The surface covered by this binder was a strongly acidic one: a helical patch crowded with glutamates, bordered by loops that presented tyrosine, aspartate, proline and histidine. It belonged to an N-terminal domain-containing protein from the Parcubacteria group, and the binder was an antibody Fv.

The target sequence, possibly one domain of the full protein: MKQVKEVLVSPYRGSETTYEMVKEQIEARWGEECAEEFDPHTDAMPFSSWLAQGYVVKKGQKALKSVTFVEVKDENDKVVKKIRQTVNLFHKRQVEKMT

The starting Fv: VH: QVQLVQSGAEVKKPGASVKVSCKASGYNVIYHYMNWVRQAPGQGLEWMGDINFKDGSTQYDKKFQGRVTMTRDTSISTAYMELSRLRSDDTAVYYCARSAGFSTKRSGFSVWGQGTTVTVSS VL: DIQMTQSPSFLSASVGDRVTITCRASQGISNKLAWYQQKPEKAPKRLIYAADKLFSGVPSRFSGSGSGTEFTLTISSLQPEDFATYYCQQNYGNTYTFGQGTKLEIK

The two are predicted to dock like this:
Amino acid sequence: MKQVKEVLVSPYRGSETTYEMVKEQIEARWGEECAEEFDPHTDAMPFSSWLAQGYVVKKGQKALKSVTFVEVKDENDKVVKKIRQTVNLFHKRQVEKMT
Amino acid sequence: QVQLVQSGAEVKKPGASVKVSCKASGYNVIYHYMNWVRQAPGQGLEWMGDINFKDGSTQYDKKFQGRVTMTRDTSISTAYMELSRLRSDDTAVYYCARSAGFSTKRSGFSVWGQGTTVTVSS
Amino acid sequence: DIQMTQSPSFLSASVGDRVTITCRASQGISNKLAWYQQKPEKAPKRLIYAADKLFSGVPSRFSGSGSGTEFTLTISSLQPEDFATYYCQQNYGNTYTFGQGTKLEIK
């Protein structure tokens, strides 16, 4: 089984639906200016991705909800189905540098 | 920082075409639209159309339909506006301006280029 | 198509004055209205979005109000740097329409 030592920078895979899902939550929490500038590849990622970059989530912060699709493959690496999974993301506003 | 830098001034004769470029920096272009707005001397702002950087789809104001072509090259973060069959009343400053993409809410144009003067004279 | 009409087209005022610029839409546009400031030889600068929300870095003497079809931009105490042309913009539809502009000059 392949272990990903480092956490993904972002689970975002270019889906318009996933981008809009997170962007709407950002707008609701921090306003339209923050949502307008949102880059899904850099501005929101899982806790472990932030930790790998030297950041921790501030106390009491609530995750942003997103989704990813996990491919189920047979013995020949052929995709046989996709499973939808919820992913917890934290925006760069919710983290602070470890010192 | 977010910045839009346009190509330089152009002088054209009636009947010619002009192609203005707008290079974006400081953000990921595929999450935004690029708009083109012109302003004739002493006149107001006139929206010409937009382009989605992600898929290249366009919409044009009906005044310019058939004369304007908007394109982009995502690899160099650059949008283009070409206006054909120029006439003297196309003399204007042409601006590029960024707006949000993939959003159900619109907040106007957040960043503007410096403008490109196009002069159409015989 | 949504048409935007500003009034007045031209306004003369003194430093320290309170001024109001009005923008009327030809149909309801909810709060989907922005205000821009443009100085001579410069690109427009966004002041207000969503009818009443100040863009970052805009002085608090600027305020916006309205919804539906009638909107106002107010400058509570004019400063020398506020003499410019102001435009409203609807962003309700899938196209954009600007008002014709209001030129604000020193009295």

All structures and effects on binding described here were computed, not measured. Residues were numbered sequentially along each chain, without an antibody numbering scheme.

At the outset, heavy-chain CDR-H1 lay against the target's loop from Asp39 to His41, CDR-H3 ran across the helices, and the light chain met the target's Glu32, Glu33 and Glu36. Each round made one mutation in the baseline, the best design up to that point.

Round 1 put tyrosine in place of heavy-chain Asn28, a CDR-H1 residue that rested against the target's Asp39. The variant was a poorer predicted binder and was set aside. It could not be placed on the target with confidence, so no contacts were available to explain the loss.

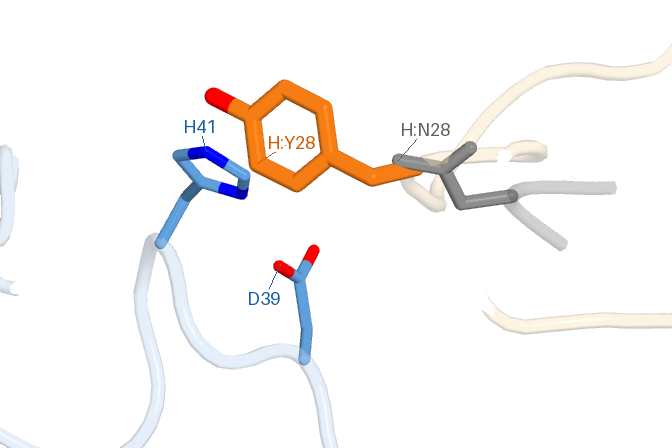
Tyrosine in place of heavy-chain Asn28 near Asp39 and His41, with the old side chain gray, the new one orange and target residues blue. Each close-up shows one of several predicted models, with close polar atoms joined by dashes; some don't hold up in repeat predictions, and the text doesn't count them.

Round 2 tried lysine in place of heavy-chain Tyr31, also in CDR-H1, which lay against the target's Tyr19, Pro40 and His41 and hydrogen-bonded to the histidine. This design underperformed in silico, and the tyrosine stayed. No reliable pose emerged, but a flexible, charged chain was plausibly a poor substitute for an aromatic ring among those cyclic side chains.

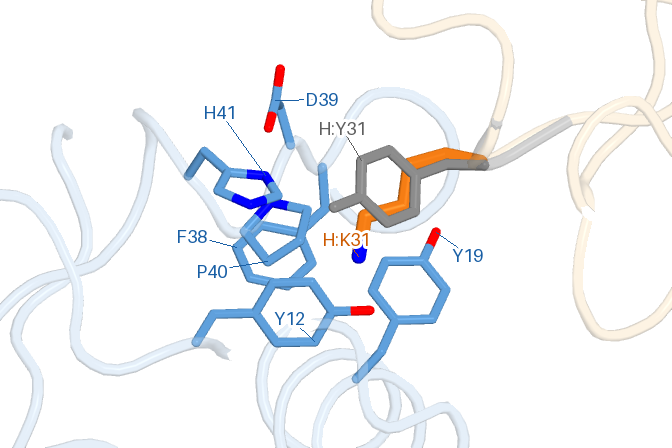
Lysine in place of heavy-chain Tyr31, laid onto the earlier pose, with target residues including Tyr19, Pro40 and His41.

Round 3 introduced histidine in place of heavy-chain Ser110, a CDR-H3 residue that only grazed the target's Glu36. The result was a poorer predicted binder, and serine was retained. The larger ring may have lacked room, although the modelled complex was too uncertain to show it.

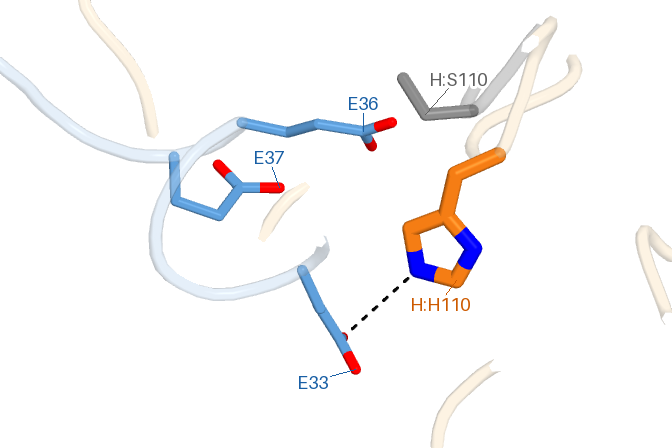
Histidine in place of heavy-chain Ser110, near the target's Glu33, Glu36 and Glu37.

In round 4, the mutation was alanine in place of heavy-chain Gly108, which sat in CDR-H3 without any steady contact with the target. It underperformed in silico and was dropped. Its binding geometry was unresolved; conceivably the loop needed a backbone conformation that glycine adopted more easily.

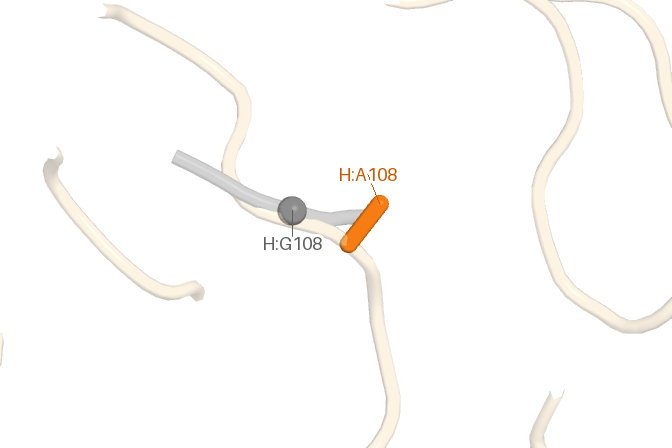
Alanine in place of heavy-chain Gly108, with no target residue close enough to be drawn.

Round 5 put arginine in place of heavy-chain Gly101, a CDR-H3 residue in faint contact with the target's Tyr19, Glu20 and Lys23. The variant outperformed the baseline in silico and succeeded it. Arg101 formed a salt bridge with the target's Glu16 and a backbone hydrogen bond with its Lys23. Heavy-chain Lys54 also paired with Glu16, while heavy-chain Ser103 lost a backbone hydrogen bond to the target's Glu20. The added charge pairing probably outweighed that loss.

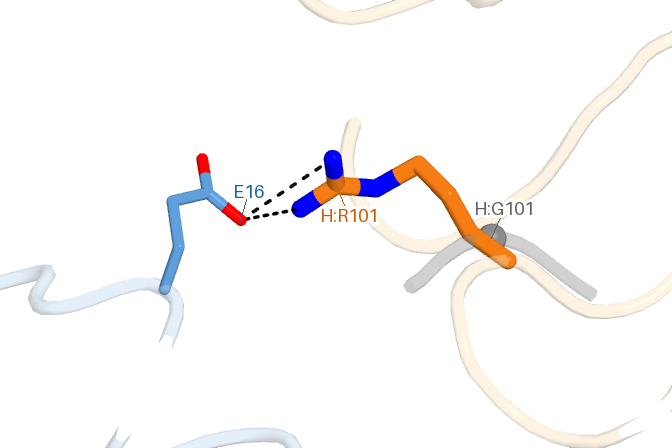
Arginine in place of heavy-chain Gly101, with the target's Glu16.

Round 6 tested tyrosine in place of heavy-chain Phe102, whose ring, next along CDR-H3, leaned on the target's Glu16, Tyr19 and Glu20. Predicted binding was essentially unchanged, so phenylalanine remained. The tyrosine settled against the target's Lys23 instead, apparently trading one packing arrangement for another of similar worth.

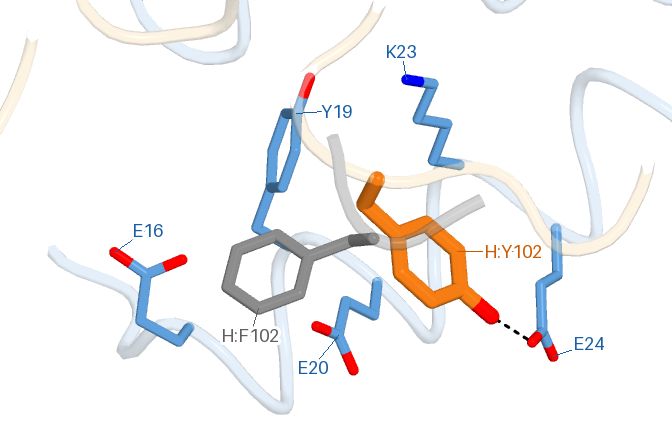
Tyrosine in place of heavy-chain Phe102, with target residues including Glu16, Tyr19, Glu20 and Lys23.

Round 7 brought serine in place of heavy-chain Asn28, the neighbour of the target's Asp39. This was a far poorer predicted binder and was discarded. No trustworthy pose was found, leaving so large an effect from a small polar substitution unexplained.

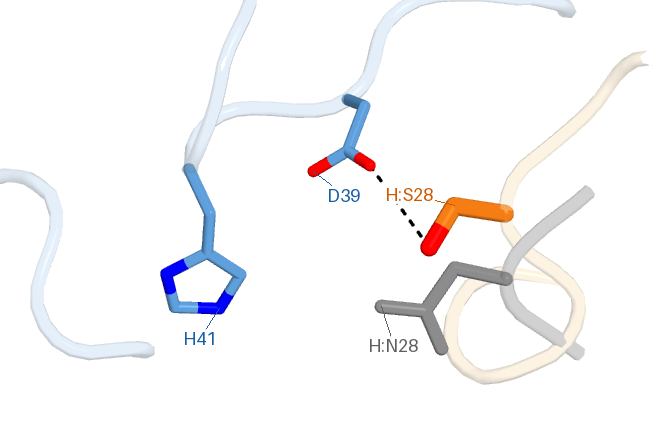
Serine in place of heavy-chain Asn28, near the target's Asp39 and His41.

Round 8 put aspartate in place of the same heavy-chain Asn28, beside the target's Asp39. The design underperformed by a wide margin in silico, and asparagine stayed. Again the complex was poorly defined. Repulsion between carboxylates could have contributed, though it could not account for the losses with tyrosine and serine.

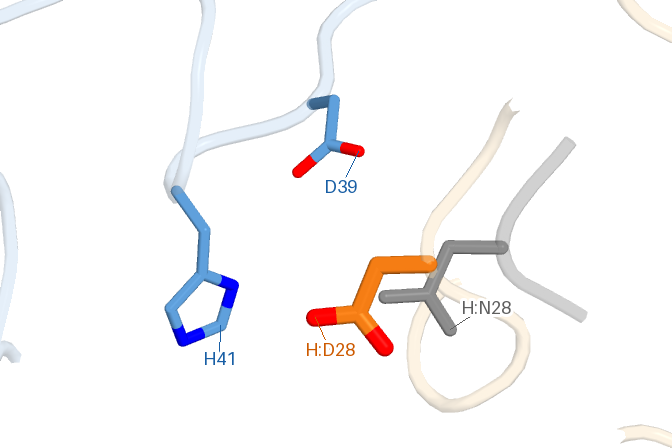
Aspartate in place of heavy-chain Asn28, near the target's Asp39 and His41.

Round 9 tried tryptophan in place of heavy-chain Phe102, still lying against the target's Glu16, Tyr19 and Glu20. The variant was about level with the baseline in silico and was not adopted. The indole spread over the target's Lys23, Glu24, Glu27 and Ala35, but heavy-chain Lys54 lost its salt bridge to Glu16. Gain and loss may have cancelled.

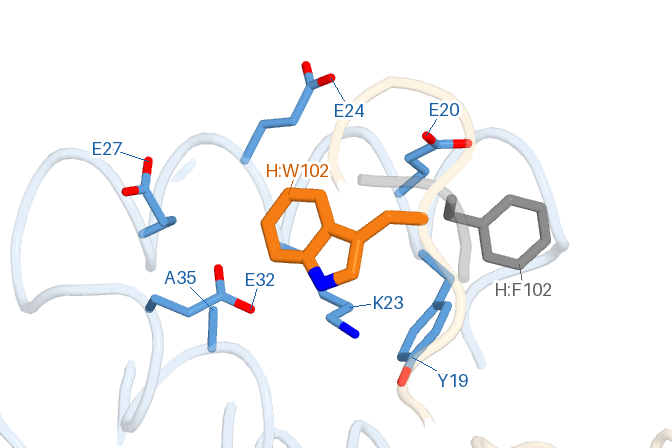
Tryptophan in place of heavy-chain Phe102, with target residues including Lys23, Glu24, Glu27 and Ala35.

Round 10 introduced arginine in place of heavy-chain Ser103, a CDR-H3 residue that by then only brushed the target's Lys23 and Glu32. A better predicted binder resulted, and the baseline now carried both Arg101 and Arg103. The new side chain lay along the target's Glu20 and formed salt bridges with Glu20 and Glu24. Heavy-chain Phe102 shifted from the target's Glu16 and Tyr19 to its Lys23, Glu32 and Ala35, and heavy-chain Ser107 ceased to pack against Glu32. A long cation likely suited glutamates one helical turn apart, though the repacking may also have helped.

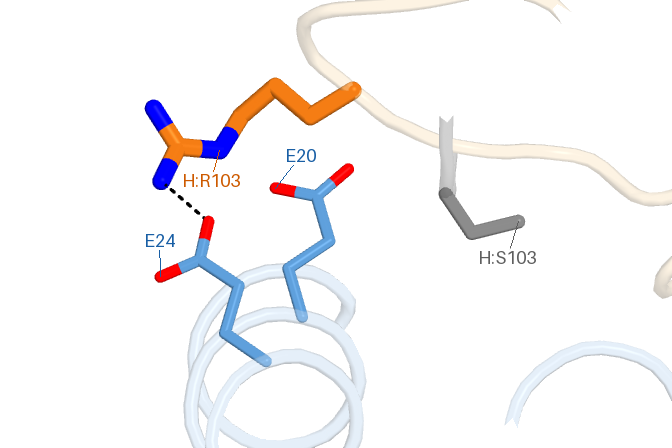
Arginine in place of heavy-chain Ser103, with the old binder laid onto the new pose beside the target's Glu20 and Glu24.

Round 11 put histidine in place of heavy-chain Phe102, now seated among the target's Lys23, Glu32, Ala35 and Glu36. The mutation gave a poorer predicted binder and was not kept. Histidine touched Lys23 and both packed against and hydrogen-bonded to the target's Glu20, where heavy-chain Arg103 lost its packing. Heavy-chain Asn28 regained contact with the target's Asp39. The smaller, more polar ring seemed less suited to the site around Ala35.

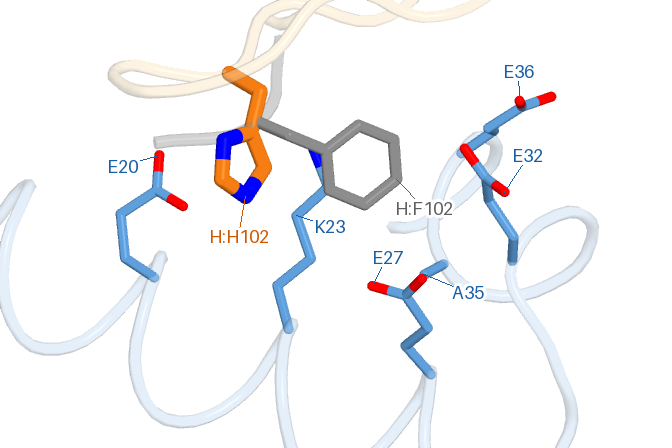
Histidine in place of heavy-chain Phe102, with target residues including Glu20, Lys23 and Ala35.

Round 12 tested tryptophan in place of heavy-chain Asn28, which in this baseline only skimmed the target's Asp39 and His41. In silico it underperformed severely, and the baseline stood. The indole hydrogen-bonded to Asp39 and lay against His41, but heavy-chain Tyr31 lost its packing on that histidine, as did heavy-chain Arg103 on the target's Glu20. The new contacts may have displaced more valuable ones.

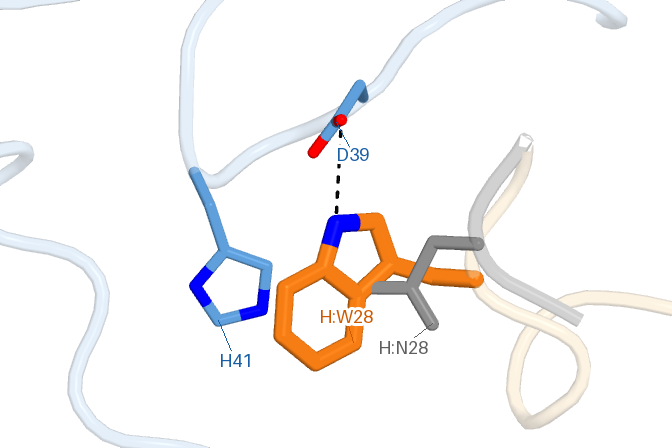
Tryptophan in place of heavy-chain Asn28, with the target's Asp39 and His41.

Round 13 restored glycine in place of heavy-chain Arg101, which held a salt bridge to the target's Glu16 and a backbone hydrogen bond to its Lys23. The revertant was a far poorer predicted binder, so arginine was retained. Glycine scarcely reached Lys23, and the losses spread along the heavy chain: Lys54, Ala100 and Phe102 gave up contacts with the target's Glu16, Glu36 and Lys23, respectively. This suggested that Arg101 helped to position its neighbours as well as supplying charge.

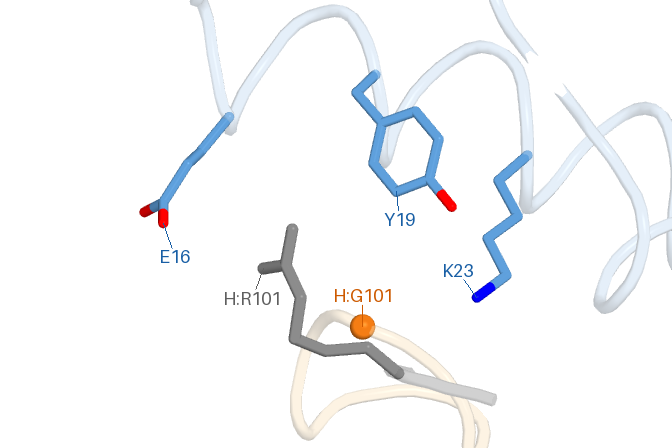
Glycine in place of heavy-chain Arg101, with the target's Glu16, Tyr19 and Lys23.

Round 14 brought tyrosine in place of heavy-chain His32, a CDR-H1 residue hydrogen-bonded to the backbone of the target's Glu36. Predicted binding hardly moved, and histidine stayed. Tyrosine preserved the bond and added packing against Glu36, while heavy-chain Tyr31 gained a hydrogen bond to the target's Tyr12. Why these additions brought no benefit was not evident.

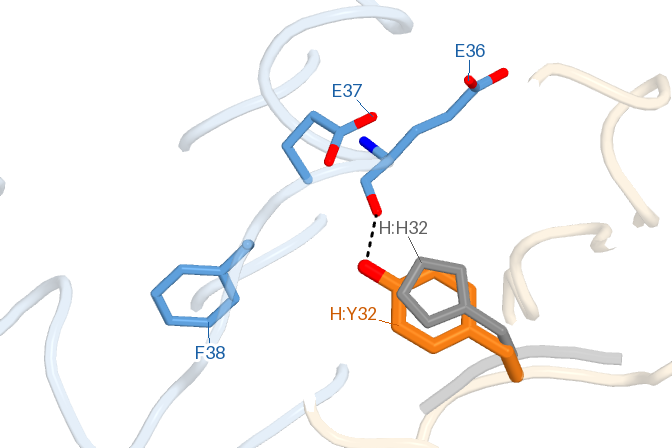
Tyrosine in place of heavy-chain His32, with the target's Glu36, Glu37 and Phe38.

Round 15 put asparagine in place of light-chain Phe55, whose ring in CDR-L2 rested on the target's Glu33. The variant underperformed in silico and was set aside. Asparagine made a hydrogen bond to Glu33, but such a bond, formed in competition with water, was probably worth less than the aromatic packing it replaced.

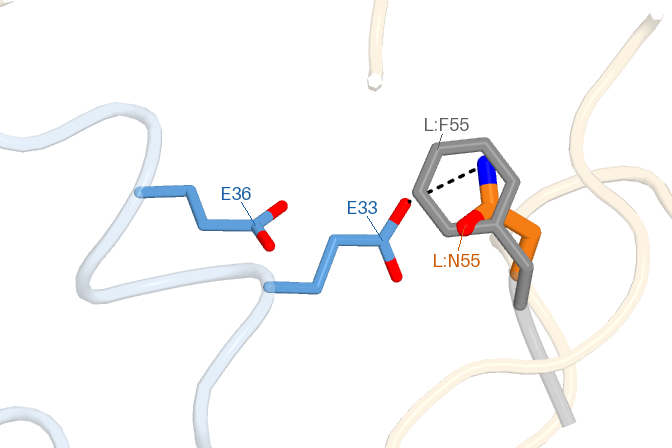
Asparagine in place of light-chain Phe55, with the target's Glu33 and Glu36.

Round 16 tried arginine in place of light-chain Lys32, a CDR-L1 residue with no persistent target contact. This design outperformed the baseline in silico, and the mutation was carried forward. The arginine formed a salt bridge with the target's Glu32. Since the charge was unchanged, the gain likely came from the longer reach and broader hydrogen-bonding edge of the guanidinium group.

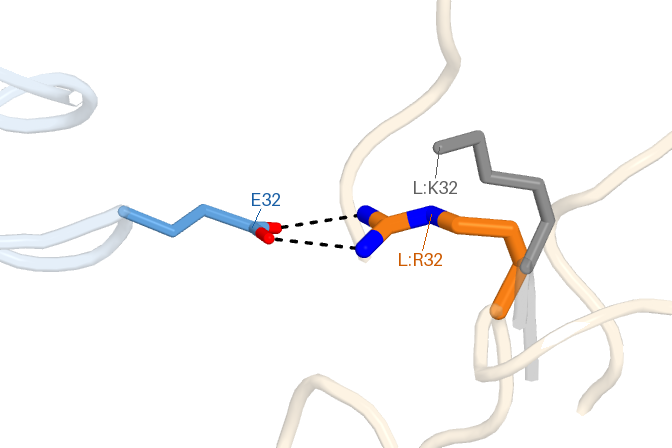
Arginine in place of light-chain Lys32, with the target's Glu32.

Round 17 introduced arginine in place of heavy-chain Phe102, which lay against the target's Lys23, Glu32, Ala35 and Glu36. The outcome was a far poorer predicted binder, and phenylalanine remained. Arg102 turned to the target's Glu20, packing against it and forming a salt bridge, and heavy-chain Ser107 gained contacts with Glu32 and Glu36. However, heavy-chain Arg103 lost its salt bridge to the target's Glu24, Arg101 its backbone bond to Lys23, and Ala100 its packing on Glu36. A third consecutive arginine apparently vacated the ring's seat and unsettled the loop.

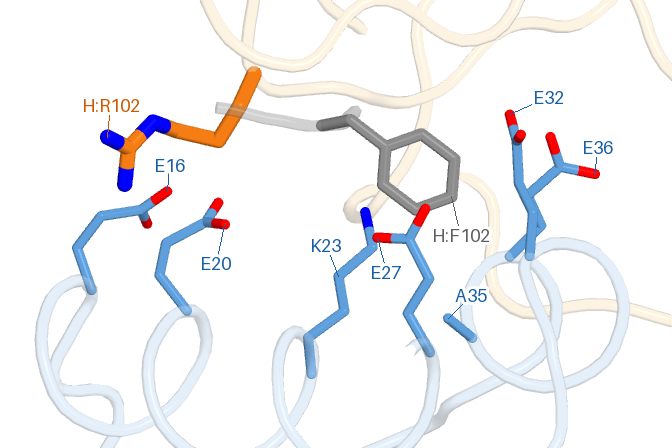
Arginine in place of heavy-chain Phe102, with target residues including Glu20, Lys23, Glu32, Ala35 and Glu36.

Round 18 put threonine in place of heavy-chain Asn28, in glancing contact with the target's Asp39 and His41. The two designs were comparable in silico, so the baseline was kept. Threonine hydrogen-bonded to Asp39, though this hardly explained why it was tolerated when serine, in an earlier baseline, was not.

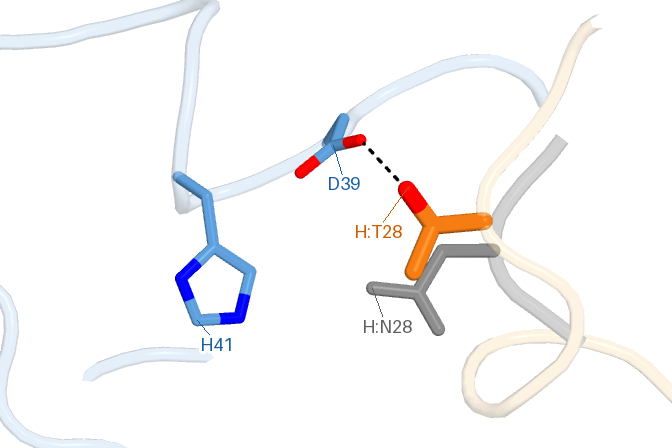
Threonine in place of heavy-chain Asn28, with the target's Asp39 and His41.

The best design overall was that of round 16, with arginine in place of heavy-chain Gly101, heavy-chain Ser103 and light-chain Lys32. It was a far better predicted binder than the starting Fv, although its interface was modelled with only moderate confidence.

Its sequence: VH: QVQLVQSGAEVKKPGASVKVSCKASGYNVIYHYMNWVRQAPGQGLEWMGDINFKDGSTQYDKKFQGRVTMTRDTSISTAYMELSRLRSDDTAVYYCARSARFRTKRSGFSVWGQGTTVTVSS VL: DIQMTQSPSFLSASVGDRVTITCRASQGISNRLAWYQQKPEKAPKRLIYAADKLFSGVPSRFSGSGSGTEFTLTISSLQPEDFATYYCQQNYGNTYTFGQGTKLEIK

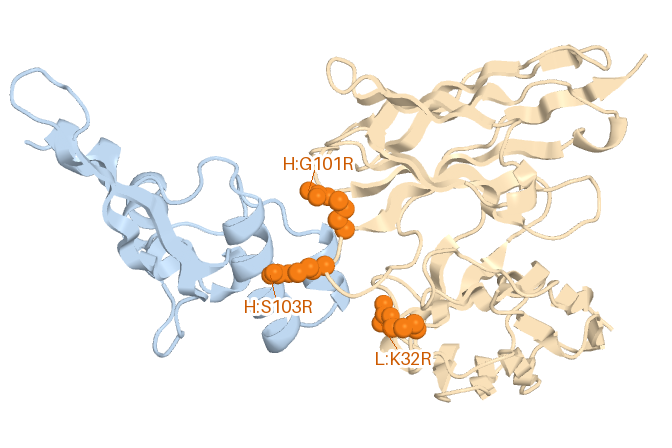
The whole final complex, with the target pale blue, the binder pale orange and the side chains that differ from the start as orange spheres.

Above all, the predictions favored long, positively charged side chains within reach of the target's glutamates: heavy-chain Arg101 at Glu16, heavy-chain Arg103 at Glu20 and Glu24, and light-chain Arg32 at Glu32. Heavy-chain Lys54, Arg98 and Lys105 and light-chain Arg46 made further salt bridges, though none was tested by mutation.

Among these charges, the predictions favored aromatic rings at heavy-chain Tyr31, against the target's Tyr19, Pro40 and His41; at light-chain Phe55, against its Glu33; and at heavy-chain Phe102, near its Lys23 and Ala35, where tyrosine and tryptophan had done about as well in an earlier baseline. They disfavored exchanging these rings for charged or smaller polar residues, even when a new salt bridge or hydrogen bond resulted. They also disfavored enlarging heavy-chain Gly108 or Ser110, on the evidence of one mutation each, and of the residues tried at heavy-chain position 28 they tolerated only asparagine and threonine.